# Tuning a minibinder against an E. coli DUF892 protein

The target, a DUF892 family protein from Escherichia coli: MMSLWDALRMNMMISYQELVRTFLSGYVFEQFEIACYTSLLAAAKNAGDTASIPTIEAILNEEKQMADWLIQNIPQTTEKFLIRSETDGVEAKK

The starting binder, 74 residues long: DPEARIVSRIKRAAPRLFRQMIEDLGLDEGEFEDKLEELRDEADEVKSPRELVRFLRRFRRKMQILIDAFARRQ

Predicted complex (target, then binder):
């Protein structure tokens, strides 16, 4: 199954404005996931729910890795959008 | 029970984020209304940390649908 982030990689063919928005939205989503699992992990530890802890920790690590990938791509994508906007003057499509 | 309260807050926040993401990506709200309602129904069934984890994985797949729809707009 194609992951959420494989679709972002394939989107390098769309306008830089749309790509910037996609990476920003993807990063926000990953941070929501990280916050959810971080809170749940703390609550599970407090409650003594040791059965849930390894699963939550594994997922939290995956979400952090995906967030790292997204944030590393945002400056590059933003720079390309800004350079194109200065050169061409207008986004190619709405 | 603190754990149950955290579970309840998270499951309620996910549908709100889904709707916000539809707007942020400039997608047609009508196109995704069925998926939003499904997400709300799924959230209502969550009562435990294990169920919340499964719910959040399903929520991620629904978010994938939004991102895919945005990508195909081009």
């Amino acid at each position: 199954m194609m992951s959420l982030w494989d679709a972002l990689r394939m989107n390098m063919m769309i306008s830089y404005q749309e790509l910037v928005r996609t990476f920003l939205s993807g990063y926000v989503f990953e941070q929501f996931e990280i916050a959810c699992y971080t809170s749940l992990l703390a609550a599970a530890k407090n409650a003594g729910d040791t059965a849930s802890i390894p699963t939550i920790e594994a997922i939290l690590n995956e979400e952090k890795q995906m967030a790292d990938w997204l944030i590393q791509n945002i400056p590059q994508t933003t720079e390309k959008f800004l350079i194109r906007s200065e050169t061409d003057g207008v986004e190619a499509k709405k | 029970d603190p754990e149950a309260r955290i579970v309840s807050r998270i499951k309620r926040a996910a549908p709100r984020l889904f709707r916000q993401m539809i707007e942020d990506l400039g997608l047609d709200e009508g196109e995704f209304e069925d998926k939003l309602e499904e997400l709300r129904d799924e959230a209502d069934e969550v009562k435990s940390p294990r169920e919340l984890v499964r719910f959040l994985r399903r929520f991620r797949r629904k978010m994938q649908i939004l991102i895919d729809a945005f990508a195909r707009r081009q």

The site is mostly helical. The binder's first and third helices lie across target F29, F32, Y37 and L40, with the target's acidic E30 and E63 alongside and E18 near the binder's tail.

All structures and outcomes here are computed predictions, not measurements. Each round makes substitutions in the parent, the best design so far.

## Round 1: Q74M

Predicted binding after Q74M is about the same, so the parent stays. The binder's last residue still touches target I14 and E18, but methionine gives up the hydrogen bond to E18. That bond appears to be worth little.

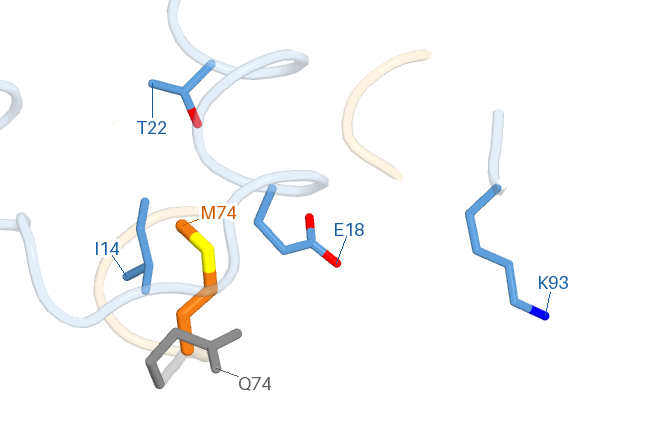
Q74M near target I14 and E18, with the old side chain gray, the new one orange and target residues blue. Only one of the repeated predictions is pictured each time, with dashes for its possible hydrogen bonds; the text counts only contacts that most of the models share.

## Round 2: P49I

What P49I does to predicted binding is strengthen it, making a new parent. Early in helix 3, proline rests on target L40, while isoleucine reaches target A43 and A44. Its branched hydrocarbon may cover those small residues better. Binder I10 also picks up target L40, and binder E3 no longer sits by the like charge of target D49.

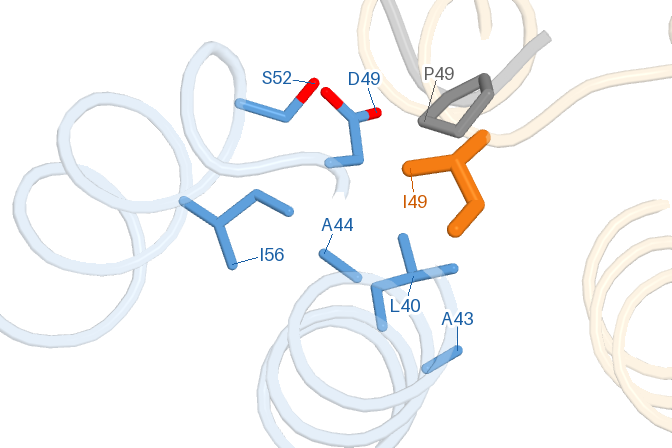
P49I beside target L40, A43 and A44.

## Round 3: M21V

M21V sharply weakens predicted affinity and is dropped. This helix 1 methionine lies against target S25 and F29, and with valine the binder has no reliable placement. Valine is probably too short to reach them, and it is less comfortable in a helix.

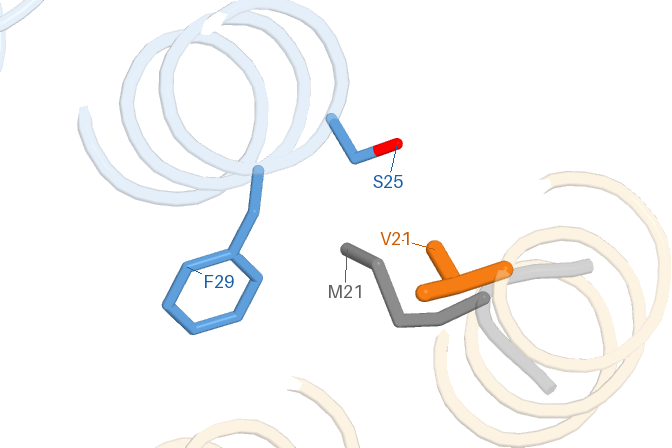
M21V with target S25 and F29.

## Round 4: L52Q, V53R and R60N

With L52Q, V53R and R60N, the complex is expected to form far less readily. No dependable arrangement emerges, and the parent stays. In helix 3, polar side chains replace the hydrophobic ones touching target L40 and Y37. Position 60 also loses the charge that pairs with target E30 and E63. Any of these could be responsible.

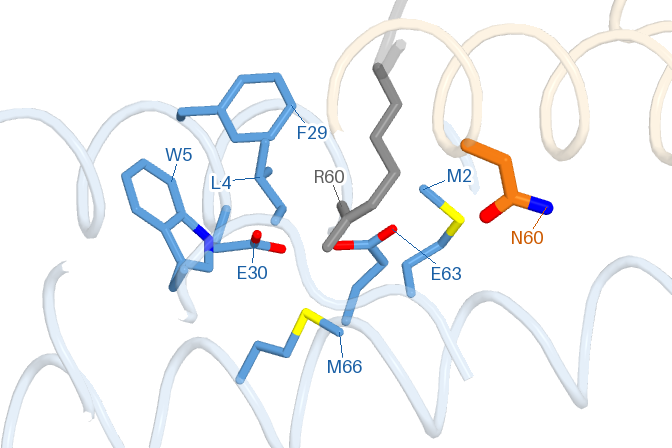
R60N overlaid on the parent's pose, near target F29, E30 and E63.

## Round 5: L25E, I49L and L56H

Following L25E, I49L and L56H, the binder is predicted to bind much more weakly, with no settled position, and all three are discarded. Binder L25 only grazes target R21 and T22, whereas binder I49 covers target A43 and A44, and binder L56 meets target Y37. A polar histidine may suit that last contact poorly, but its effect isn't isolated.

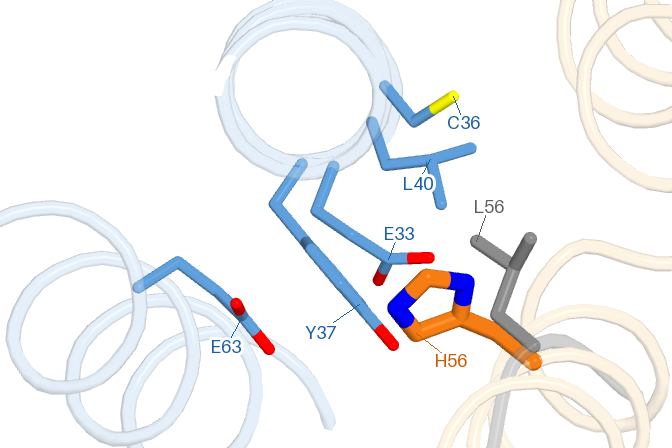
L56H overlaid on the parent's pose, near target C36, Y37 and L40.

## Round 6: A13I

Against the target, the A13I form is predicted to perform worse than the parent, which stays. Both side chains touch target F32 from helix 1, but binder L17 loses target F29 and binder R57 loses its salt bridge to target E62. The extra bulk may nudge the binder out of place.

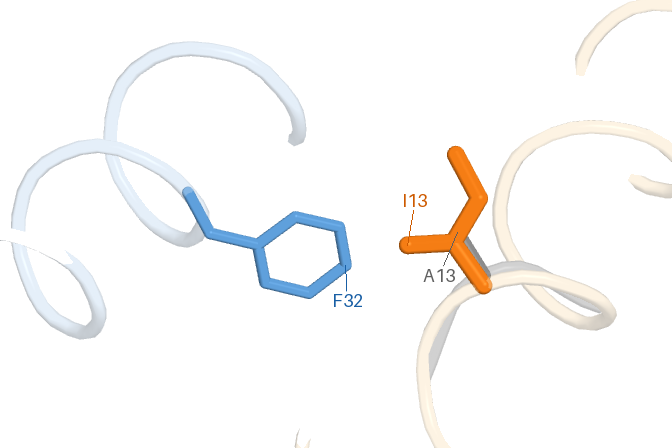
A13I beside target F32.

## Round 7: R50H, L52V and Q64S

Modelled binding after R50H, L52V and Q64S is roughly unchanged, and the parent is retained. In helix 3, H50 hydrogen-bonds to target D49, where arginine had no steady partner, and V52 keeps the contact with target L40. Serine at 64 still touches target L4 but loses the hydrogen bond to its backbone. These changes may be minor, or may cancel.

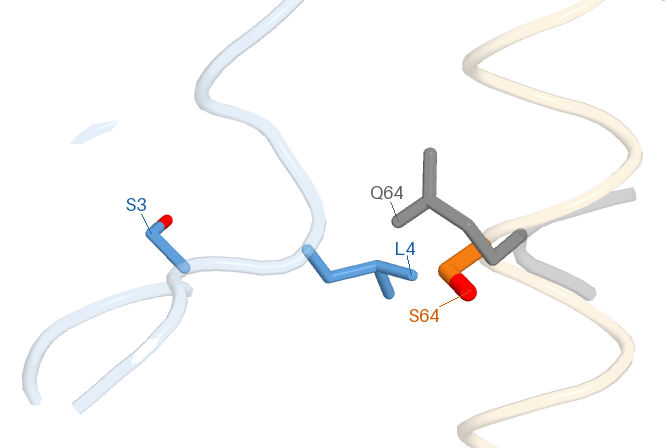
Q64S next to target S3 and L4.

## Round 8: E23S, L52N and R60I

What E23S, L52N and R60I do to computed binding is weaken it greatly, leaving no convincing complex and the same parent. Binder E23 only brushes target R21. The likelier culprits are polar asparagine facing target L40 and isoleucine's inability to form salt bridges with target E30 and E63.

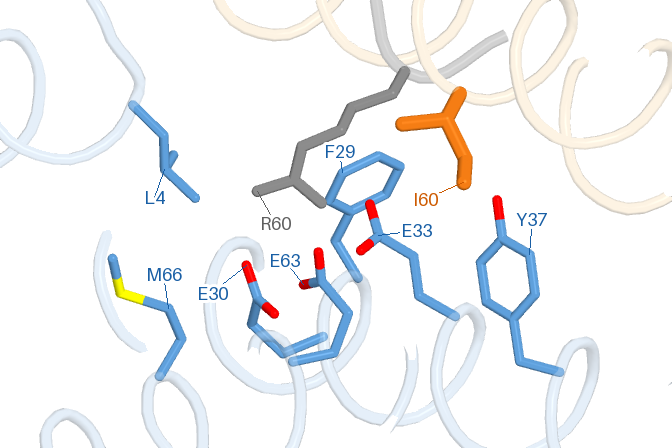
R60I among target F29, E30, E33 and E63.

## Round 9: L17Y

L17Y improves predicted affinity and joins the parent. Leucine in helix 1 touches target F29 and F32, and tyrosine keeps both while adding target V28. A broad ring plausibly covers this aromatic patch more fully.

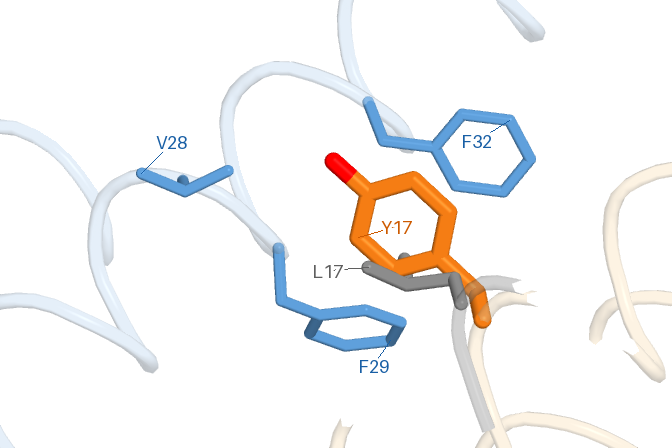
L17Y with target V28, F29 and F32.

## Round 10: R57A, R60H and D68E

If the binder takes R57A, R60H and D68E, its complex is predicted to form much less readily. Its placement becomes uncertain, and the trio is set aside. In the parent, R57 leans on target I59, R60 pairs with target E30, E33 and E63, and D68 skims target A7. Removing two positive charges beside an acidic surface is a plausible cause.

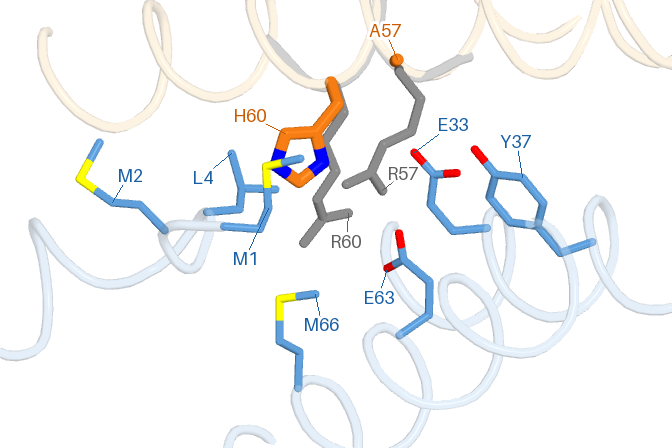
R60H and R57A overlaid on the parent's pose, near target E33, Y37 and E63.

## Round 11: V53M

Following V53M, the binder is expected to bind far more weakly, so valine stays. Methionine keeps the contact with target I56 and adds target T55, while binder I10 loses target L40. Those contacts don't explain so large a drop, though a long, flexible side chain may fit poorly here.

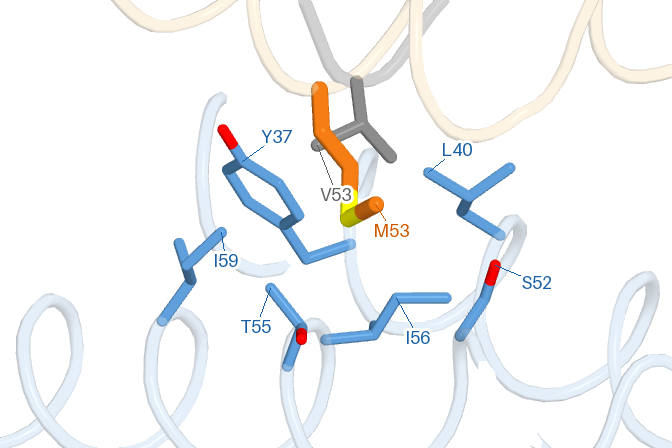
V53M near target L40, T55 and I56.

## Round 12: M63L

Against the target, the M63L form performs far worse than the parent in prediction, and is dropped. Methionine in helix 3 rests on target F29, and with leucine no trustworthy complex appears. Both are hydrophobic, so the fit may depend on methionine's slender, unbranched shape.

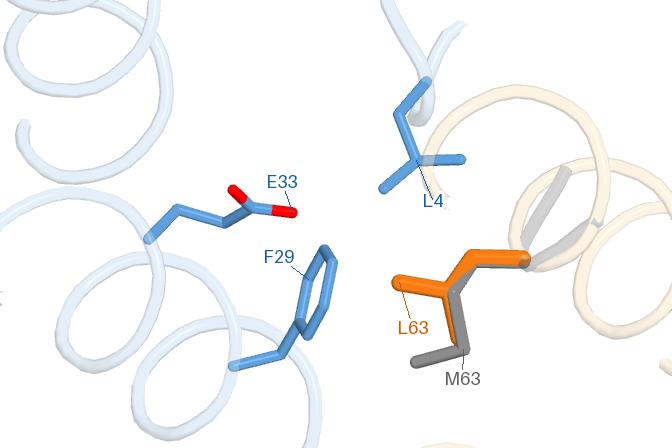
M63L overlaid on the parent's pose, near target L4, F29 and E33.

## Round 13: E3D, R50L and V53G

Predicted binding after E3D, R50L and V53G is greatly reduced, with the binder's position unresolved, so the parent stands. Binder E3 hardly reaches target A47, but R50 now forms a salt bridge with target D49 that leucine cannot. Glycine removes the side chain touching target I56 and may also loosen helix 3.

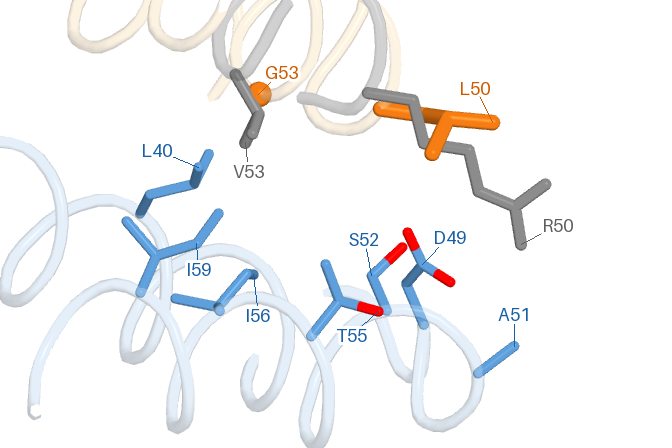
V53G and R50L near target D49, T55 and I56.

## Round 14: R60Q

What R60Q does to modelled binding is weaken it sharply, so arginine stays. Glutamine still touches target L4 but loses target M66, and the salt bridges to target E30, E33 and E63 give way to a hydrogen bond with E63. A neutral amide seems a poor answer to this acidic cluster.

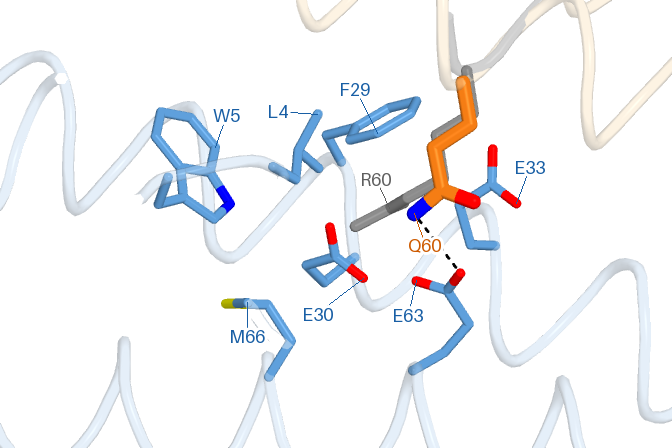
R60Q facing target E30, E33 and E63.

## Round 15: R60H

R60H weakens predicted affinity and is also discarded. Short and mostly uncharged, histidine touches target F29 but makes none of arginine's salt bridges, again suggesting that reach and charge matter. The loss is milder than in round 10, so the other substitutions there probably contributed.

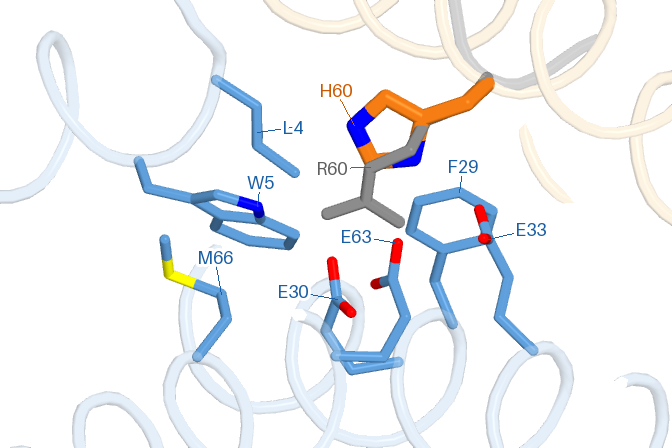
R60H with target F29, E30, E33 and E63.

## Round 16: E3D, Y17W and R50Y

With E3D, Y17W and R50Y, the complex is expected to form far less readily. No clear arrangement is found, and the parent is kept. Tryptophan may be too bulky for tyrosine's place against target V28, F29 and F32. However, binder position 50 also loses the charge that pairs with target D49, and E3 is shortened near target A47, so the cause is uncertain.

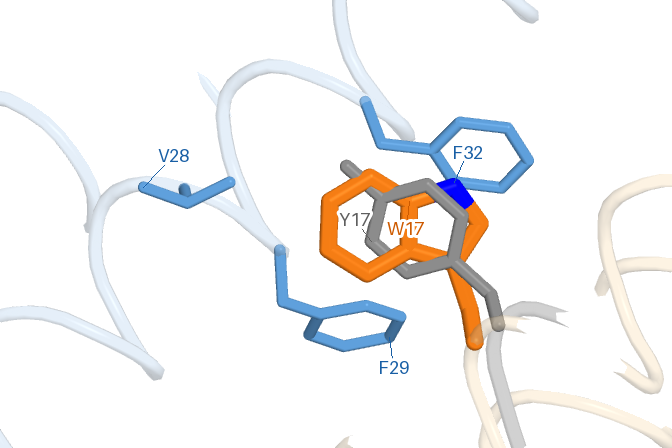
Y17W beside target V28, F29 and F32.

## Round 17: V53I, I67F and D68E

Following V53I, I67F and D68E, the binder is predicted to bind more strongly, and all three are carried forward. Isoleucine at 53 keeps the contact with target I56, and E68 only grazes target L4 and L8. Position 67, late in helix 3, trades target W5 and L8 for W5, S25, G26 and F29. Binder E3 also gains a hydrogen bond to target N46. The new ring may fill the space over the target's glycine, but no substitution can be credited alone.

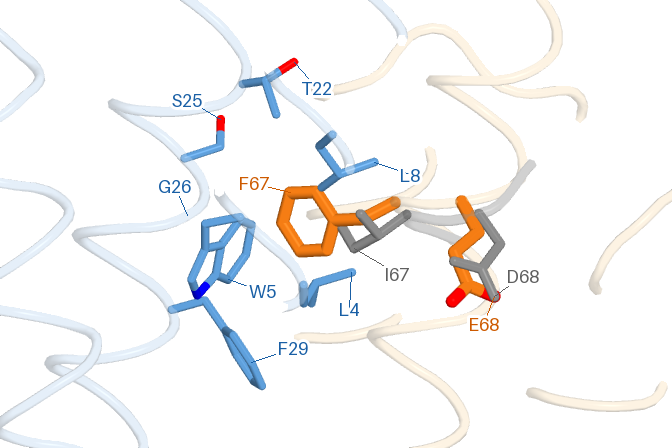
I67F and D68E near target W5, S25, G26 and F29.

## Round 18: I49F, L56V and M63Q

Against the target, the I49F, L56V and M63Q form is predicted to perform far worse than the parent. It finds no reliable position and is dropped. Phenylalanine may crowd target L40 and A44, valine may fall short of target Y37, and glutamine puts a polar group against target F29.

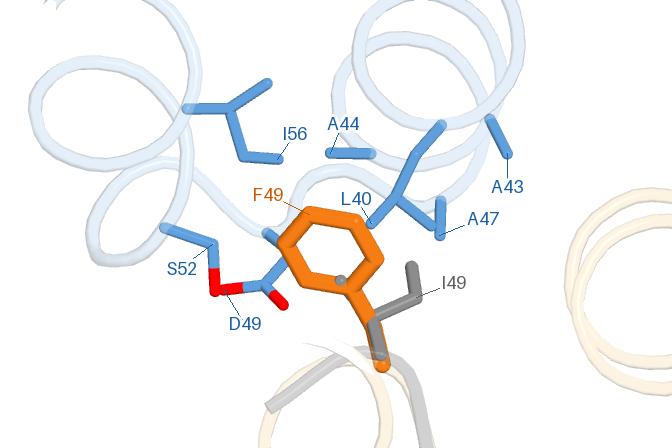
I49F overlaid on the parent's pose, near target L40, A43 and A44.

## What this target wants

The best design comes from round 17 and carries L17Y, P49I, V53I, I67F and D68E. Its modelled interface is confident, and its predicted binding is far better than the starting design's.

Its sequence: DPEARIVSRIKRAAPRYFRQMIEDLGLDEGEFEDKLEELRDEADEVKSIRELIRFLRRFRRKMQILFEAFARRQ

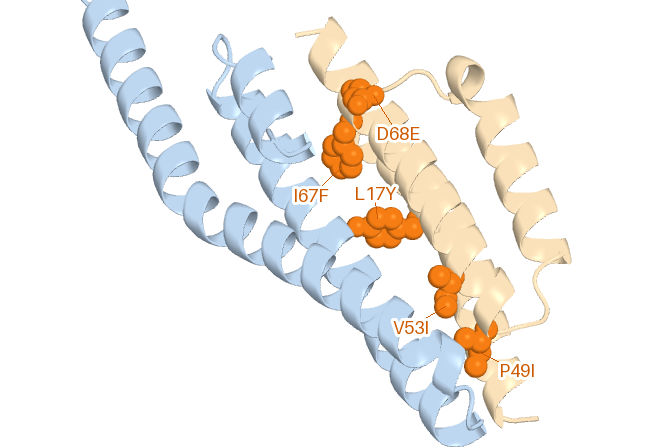
The final complex, with the target pale blue, the binder pale orange and side chains that differ from the start as orange spheres.

The predictions favor a closely fitted cover for target F29 and F32. On the binder, that means tyrosine at 17, a small alanine at 13 and methionine at 63, with another methionine at 21 reaching target S25. Phenylalanine at 67 joins this group, though it is only tested alongside other changes.

Further along the site, they favor isoleucine at binder position 49 and a branched valine or isoleucine at 53. The best design keeps leucines at 52 and 56, against target L40 and Y37. Binder position 60 calls for arginine, whose long, positive side chain reaches target E30, E33 and E63.

The predictions argue against neutralizing R60, enlarging A13, putting methionine at 53 or exchanging M21 or M63 for a branched residue. Polar residues at 52 and 56 are suspect too, though they appear only in combinations. The binder's terminal Q74 looks more forgiving.